Target, a bacterial ABM domain-containing protein: MSQFAIFVTIKLKPGNTDAFRALILENAEAAIRDEEVCQQFQVLNDESDPDTFFFYEVYTDAAGLDKHRETPHYQKYIAASDAMIADRNIQRCTLDAVNLKG

Starting antibody Fv, numbered sequentially along its heavy (HC) and light (LC) chains: VH: QVQLVQSGAEVKKPGASVKVSCKASGYTFTLAFIHWVRQAPGQGLEWMGYILTAVSYTKYHQNFKDRVTMTRDTSISTAYMELSRLRSDDTAVYYCARQDLGPDSNFALDYWGQGTTVTVSS VL: DIVMSQSPSSLSASVGDRVTITCKSSQSLYYSSDKENFLAWYQQKPGKSPKLLIYWASDLESGVPDRFSGSGSGTDFTLTISSLQPEDFATYYCQQVYANFTFGQGTKLEIK

Co-folded model of the target and the binder:
């Protein structure tokens, strides 16, 4: 089966950048530590707009994302962060290549 | 019903520390900030800081940053505020208050504890 | 810090009067992502905890009588009590709820 990725864009309501960062970093760390299906979870913050975050997430397949969304750490993240978010966009992708140094 | 119940009144000497508790009920404790606000006798409300209870992220007002520590214990739905190196001008009523992060969040402090009187005297 | 300035610091009025209290912020509290002003009003009676009256500058908290109303945008805000009642004797505070959550200094309302 092809590897599956998502690219997430989050725009925050004012004043929430640092609190949101704490929430998503905990979720991302737990995903990598505890979920065999989660292969990558990169968290990016827009240099020109601190209230914008991007996540690049890679799973073994699309069912892997469904399993991620059932975890206690995801459910805590989404419940606590939802009120901080002004806009959310998710692009579902087939992962065509991985190019890593080393 | 949402309820915040604070620990009882404290009398302290200058230089000591005080730790005030705030036990929450009637909502999901991790879906909120808990703010701490104090009020000296005859004075207005002074915001001290908050804790995001889901992950222990804290933000302190600059006036308290080097003396205050805010913590929580999610297993008993309780937030704490500790103020060290107490001075006589720390005599005040200390309140905890909730900023809801649930679906109906309005970012205001919608529920307040009953207040804890801290008296600092020699 | 966003400085919040209330006016007047105190006033006396009679039952039935219309009362206005003003609040100015040192910077705009209007944020387009929410299309709201990040301002709240609280009532505090002697010996009691503050009580939320109004959020987002103009939205009435559940259980608050409709004689209370809030208005304003940007930097200038007003709390109005349309017909003052004996139980409205209290101190009123505005608060910016955007960053560092600063309060105005309060307005003490005394009933004649």
């Amino acid at each position: 089966m092809s590897q599956f990725a998502i690219f997430v864009t989050i725009k925050l309501k004012p004043g929430n950048t640092d609190a949101f960062r704490a929430l998503i970093l905990e979720n991302a760390e737990a995903a990598i530590r505890d979920e065999e299906v989660c292969q990558q979870f990169q968290v990016l913050n827009d240099e020109s707009d601190p209230d914008t975050f991007f996540f690049y997430e890679v799973y073994t397949d699309a069912a892997g994302l469904d399993k991620h969304r059932e975890t206690p750490h995801y459910q805590k993240y989404i419940a606590a962060s939802d009120a901080m978010i002004a806009d959310r966009n998710i692009q579902r992708c087939t992962l065509d290549a991985v190019n890593l140094k080393g | 019903q949402v309820q915040l119940v604070q620990s009882g009144a404290e009398v302290k000497k200058p230089g000591a520390s005080v730790k005030v508790s705030c036990k929450a009920s009637g909502y999901t404790f991790t879906l909120a900030f808990i703010h701490w606000v104090r009020q000296a006798p005859g004075q207005g409300l002074e915001w001290m800081g908050y804790i995001l209870t889901a992950v222990s992220y804290t933000k302190y007002h600059q006036n308290f940053k080097d003396r205050v520590t805010m913590t929580r214990d999610t297993s008993i739905s309780t937030a704490y505020m500790e103020l060290s190196r107490l001075r006589s001008d720390d005599t005040a009523v200390y309140y905890c208050a909730r900023q809801d992060l649930g679906p109906d969040s309005n970012f205001a402090l919608d529920y307040w504890g009953q207040g804890t009187t801290v008296t600092v005297s020699s | 810090d966003i400085v919040m300035s209330q006016s007047p610091s105190s006033l006396s009025a009679s039952v039935g009067d219309r009362v206005t209290i003003t609040c100015k912020s040192s910077q705009s509290l209007y944020y387009s992502s929410d299309k709201e002003n990040f301002l709240a009003w609280y009532q505090q009676k002697p010996g009691k905890s503050p009580k939320l009256l109004i959020y987002w500058a103009s939205d009435l908290e559940s259980g608050v009588p409709d004689r209370f109303s809030g208005s304003g945008s940007g930097t200038d805000f007003t709390l109005t009590i349309s017909s003052l009642q004996p139980e409205d004797f209290a101190t009123y505070y505005c608060q910016q709820v955007y960053a560092n959550f600063t309060f105005g200094q309060g307005t003490k309302l005394e009933i004649k």

All structures and binding changes were computed, and none was confirmed by measurement.

## Round 1: HC L31H

Carrying HC L31H, the binder was predicted to be greatly impaired relative to the start. The CDR-H1 leucine had rested on target helix residues A79 and A80, and the variant could not be placed reliably. Two alanine methyls probably offered little to a polar imidazole.

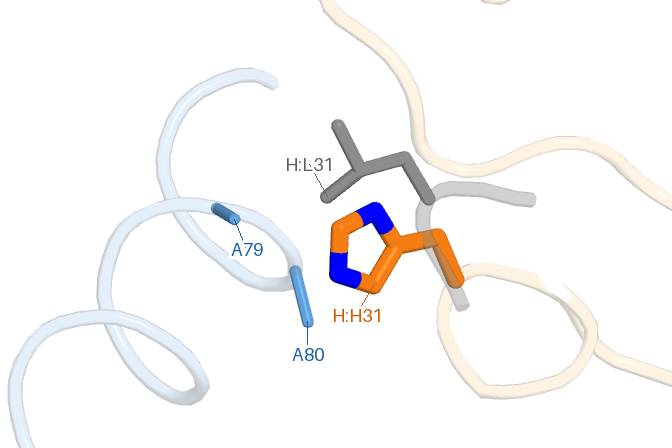
HC L31H beside target A79 and A80, with the old side chain gray, the new one orange and target residues blue. These views use one predicted model apiece and draw its polar contacts as dashes; some don't hold up in repeat predictions, and the text doesn't count them.

## Round 2: HC L52I

HC L52I left a much weaker predicted binder. In CDR-H2, leucine had nestled against target A19, L23 and M84, whereas isoleucine gave no dependable pose. As both are hydrophobic, this patch probably selected for shape.

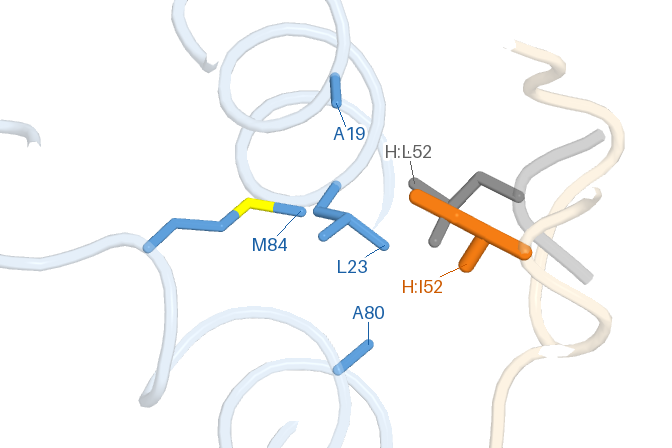
HC L52I with target A19, L23, A80 and M84.

## Round 3: HC G102M + LC D34E

The takeaway for HC G102M + LC D34E was that predicted binding deteriorated sharply. The CDR-H3 glycine had grazed target A83, and the CDR-L1 aspartate had formed a salt bridge with target K13. The variant's placement was uncertain. Added bulk or a disturbed salt bridge could have been responsible, but neither mutation was isolated.

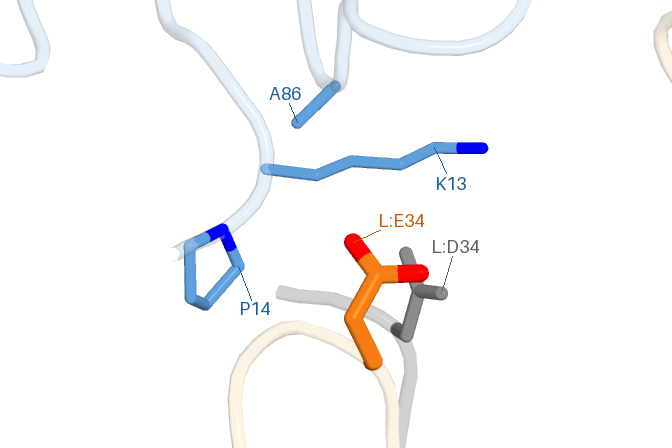
LC D34E with target K13, P14 and A86.

## Round 4: LC Y98A

Next to the current lead, still the starting design, LC Y98A was predicted to bind far worse. The CDR-L3 tyrosine had lain against target loop residue P14, and no trustworthy pose emerged with alanine. Aromatic rings pair well with proline, so truncation likely removed useful packing.

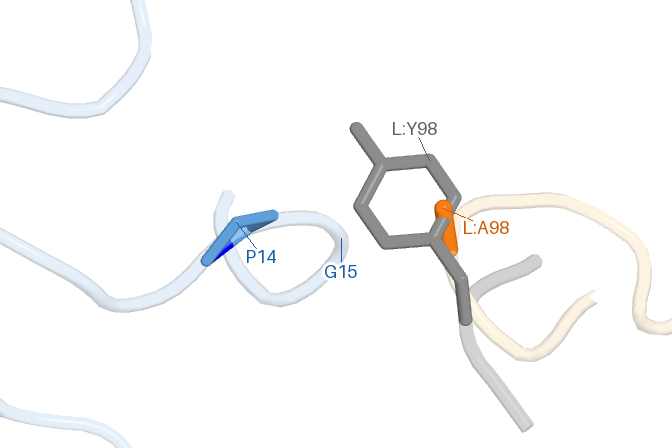
LC Y98A with target P14 and G15.

## Round 5: LC Y98T

With LC Y98T, predicted binding was impaired relative to the current lead. The complex again could not be modelled with confidence. A short, branched threonine presumably could not replace the ring against target P14 in this background.

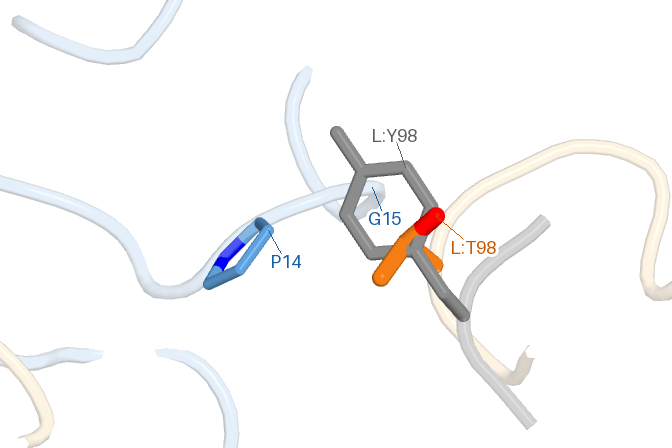
LC Y98T with target P14 and G15.

## Round 6: LC F38Y

LC F38Y produced a stronger predicted binder, which became the current lead. The CDR-L1 phenylalanine had made no consistent target contact, while tyrosine settled against target P14. LC D34 stopped packing against target K13. The hydroxyl may have repositioned the ring to cover more of the proline.

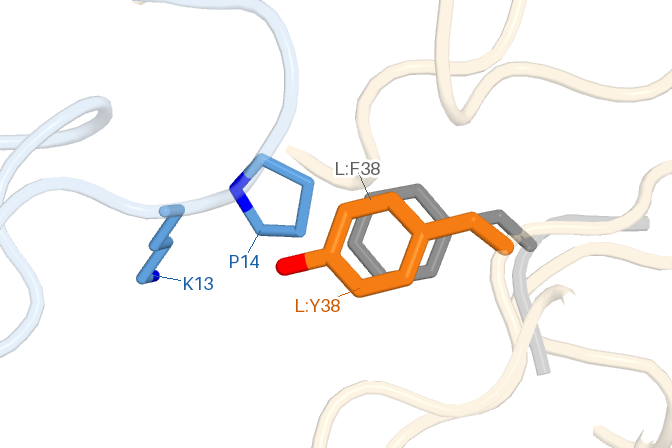
LC F38Y with target K13 and P14.

## Round 7: HC F33Y + HC F107M

For HC F33Y + HC F107M, computed binding deteriorated. In CDR-H1, tyrosine retained the packing against target A19 and M84 and added a hydrogen bond to N16. In CDR-H3, methionine only brushed target N16 and A83, where phenylalanine had pressed against K13 and A83. HC L101 picked up target A83. Lost packing or the cost of desolvating a hydroxyl may have outweighed the gains.

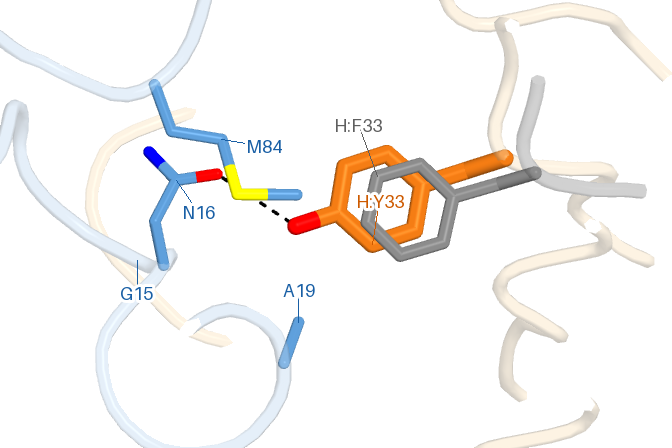
HC F33Y with target G15, N16, A19 and M84.

## Round 8: LC S33L

Compared with the current lead, LC S33L was predicted to bind better, and it was carried forward. The CDR-L1 serine had lacked a stable contact, but leucine reached target strand residues K11 and A86. It probably extended the interface over the lysine's aliphatic stem and the alanine's methyl.

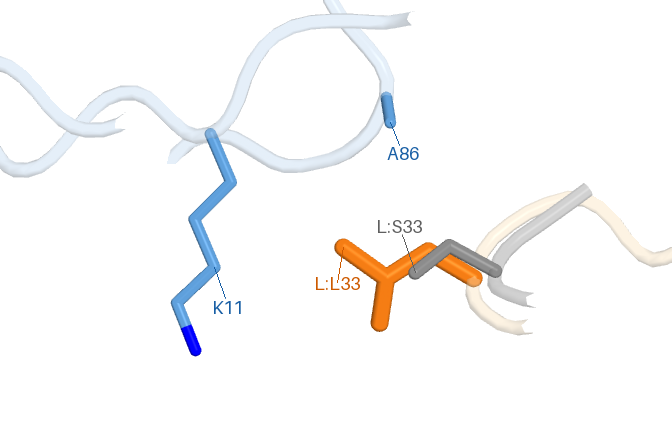
LC S33L with target K11 and A86.

## Round 9: HC V55L + LC Y38Q

Carrying HC V55L + LC Y38Q, the binder was severely impaired in predicted binding. The CDR-H2 valine had sat on target A22, L23 and E26, and the tyrosine on target P14. No reliable pose remained. Crowding at the helix and loss of the ring were both plausible causes.

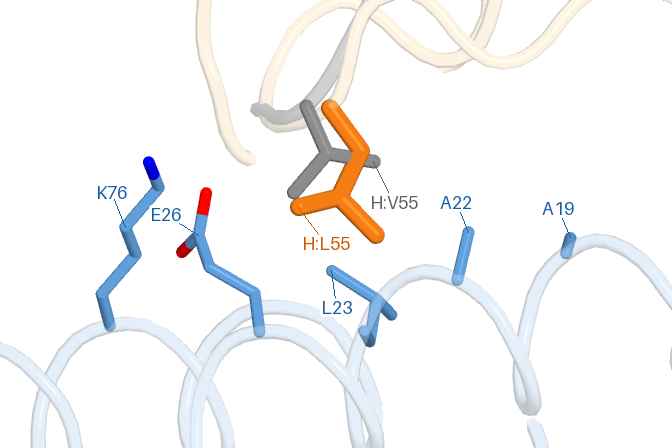
HC V55L, overlaid on the earlier design's pose, with target A19, A22, L23, E26 and K76.

## Round 10: HC F107N

HC F107N left a roughly equal predicted binder and was not adopted. Phenylalanine had leaned on target K13 and A83, while asparagine held no lasting contact. The ring's packing therefore seemed to contribute little overall.

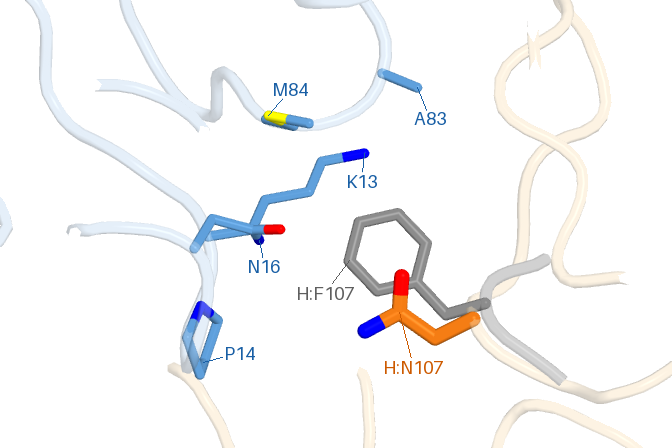
HC F107N with target K13, P14, N16, A83 and M84.

## Round 11: HC T30H + HC F33Y

The takeaway for HC T30H + HC F33Y was a decline in predicted binding. Histidine, like threonine, merely skimmed target A80. Tyrosine again kept target A19 and M84 and hydrogen-bonded to N16. Its presence in two weaker pairs suggested that a hydroxyl suited this hydrophobic patch poorly, although neither pair isolated it.

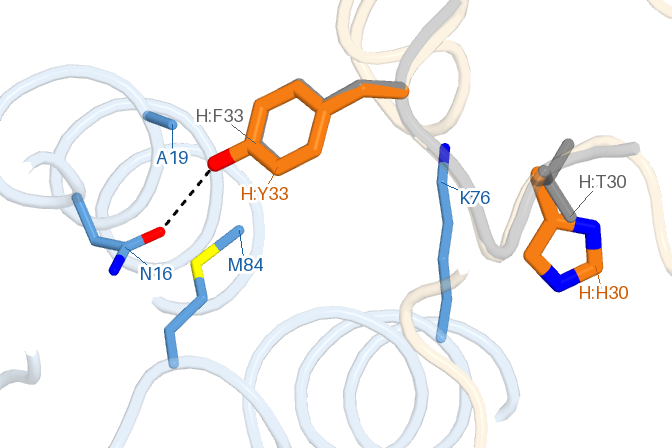
HC T30H + HC F33Y with target N16, A19, K76 and M84.

## Round 12: HC Y57E + HC F107R

Next to the current lead, HC Y57E + HC F107R was predicted to bind about equally well, and the lead stood. The CDR-H2 tyrosine had covered target D18, A19 and A22. Glutamate lost A19 and brought a like charge near D18. Arginine exchanged the phenylalanine's packing for a hydrogen bond to the target P14 backbone, and LC Y31 gained contact with target A86. Gains and losses may have cancelled.

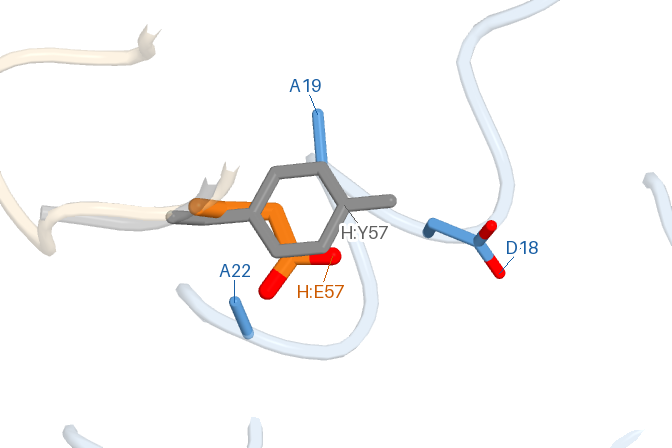
HC Y57E with target D18, A19 and A22.

## Round 13: HC Y57F + LC A99N

With HC Y57F + LC A99N, predicted binding improved, and both mutations joined the current lead. Phenylalanine covered target D18, A19 and A22 as tyrosine had. The CDR-L3 asparagine lightly touched target G15, where alanine had made no regular contact. HC F107 traded target A83 for N16. These small shifts did not clearly explain the gain or assign it to either mutation.

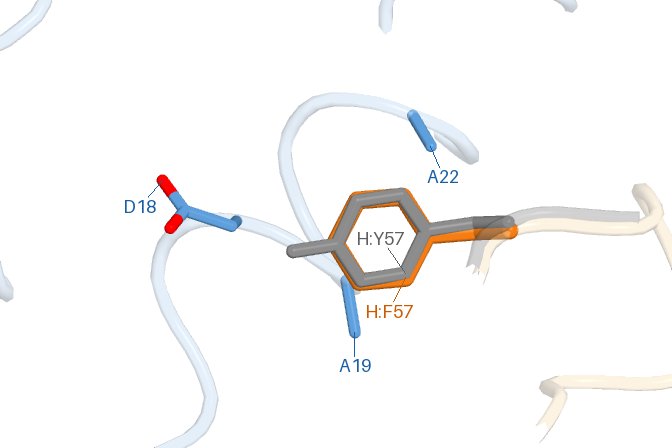
HC Y57F with target D18, A19 and A22.

## Round 14: HC K59L + LC Y98T

HC K59L + LC Y98T gave about as good a predicted binder and was not retained. Neither residue at HC 59, in CDR-H2, engaged the target steadily. Threonine kept the tyrosine's contact with target P14 but lost its backbone hydrogen bond to G15. Given round 5, either the accumulated mutations or HC K59L may have cushioned the loss of the ring.

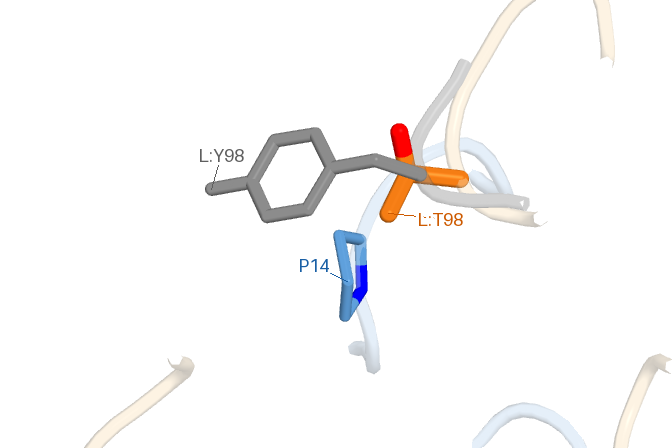
LC Y98T with target P14.

## Round 15: LC Y38Q

For LC Y38Q, modelled binding deteriorated steeply. Glutamine still met target P14, and HC F107 regained target A83, so the contacts alone did not explain the drop. A flexible amide was probably a poor substitute for an aromatic face against proline. This mutation could also have accounted for the loss in round 9.

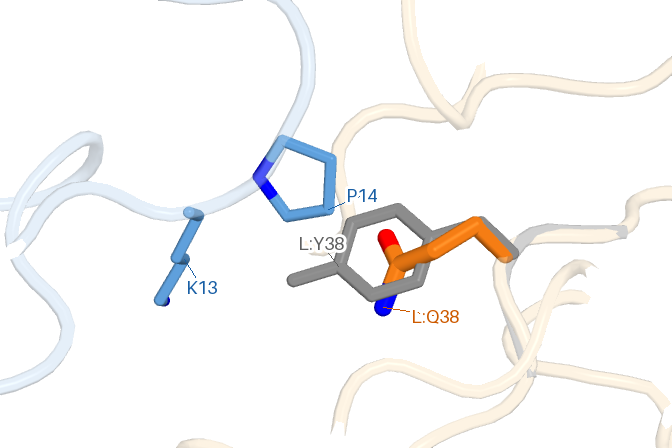
LC Y38Q with target K13 and P14.

## Round 16: HC A54S

Against the current lead, HC A54S was predicted to bind about equally well, and alanine stayed. This CDR-H2 position hydrogen-bonded to target K76 through its backbone both before and after, which likely made the two small side chains interchangeable.

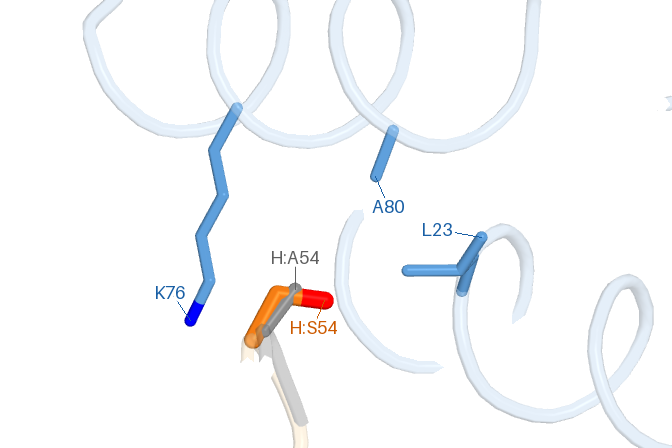
HC A54S with target L23, K76 and A80.

## Round 17: LC Y31V

Carrying LC Y31V, the binder was predicted to be impaired relative to the current lead. The CDR-L1 tyrosine had spanned target K13 and P14 and hydrogen-bonded to the L12 backbone. Valine kept only P14, probably for want of reach and a hydroxyl. HC F107 also lost target N16, and LC L33 lost target K11.

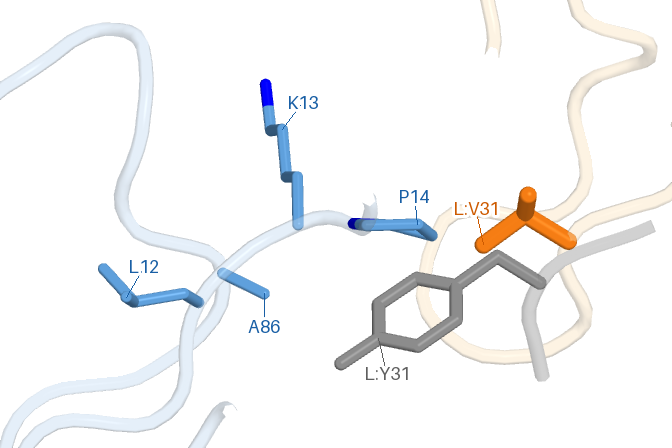
LC Y31V with target L12, K13, P14 and A86.

## Final design and target preferences

The best design, from round 13, carried HC Y57F + LC S33L + LC F38Y + LC A99N. Its interface was modelled confidently, and it was predicted to bind far better than the start.

Final sequence: VH: QVQLVQSGAEVKKPGASVKVSCKASGYTFTLAFIHWVRQAPGQGLEWMGYILTAVSFTKYHQNFKDRVTMTRDTSISTAYMELSRLRSDDTAVYYCARQDLGPDSNFALDYWGQGTTVTVSS VL: DIVMSQSPSSLSASVGDRVTITCKSSQSLYYSLDKENYLAWYQQKPGKSPKLLIYWASDLESGVPDRFSGSGSGTDFTLTISSLQPEDFATYYCQQVYNNFTFGQGTKLEIK

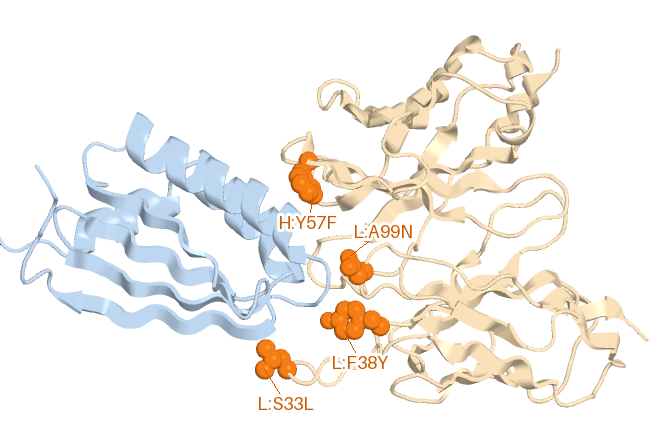
The final complex, with the target pale blue, the binder pale orange and side chains that differ from the start as orange spheres.

The predictions favored aromatic rings around target P14: tyrosine at LC 38, at LC 31, where it also reached the target L12 backbone, and at LC 98, although threonine was tolerated there in one later pair. Leucine at LC 33 extended this patch to target K11 and A86.

On the target helices, they favored well-fitted nonpolar side chains: HC L31 against A79 and A80, and HC L52 against A19, L23 and M84. Phenylalanine at HC 33 and HC 57 was supported only by paired mutations, and the need for valine at HC 55 remained unresolved. HC 54 accepted alanine or serine, and HC 107 did not need its ring.

The predictions argued against histidine at HC 31, beta branching at HC 52 and removing the rings around target P14. An added hydrogen bond was no guarantee of better predicted binding.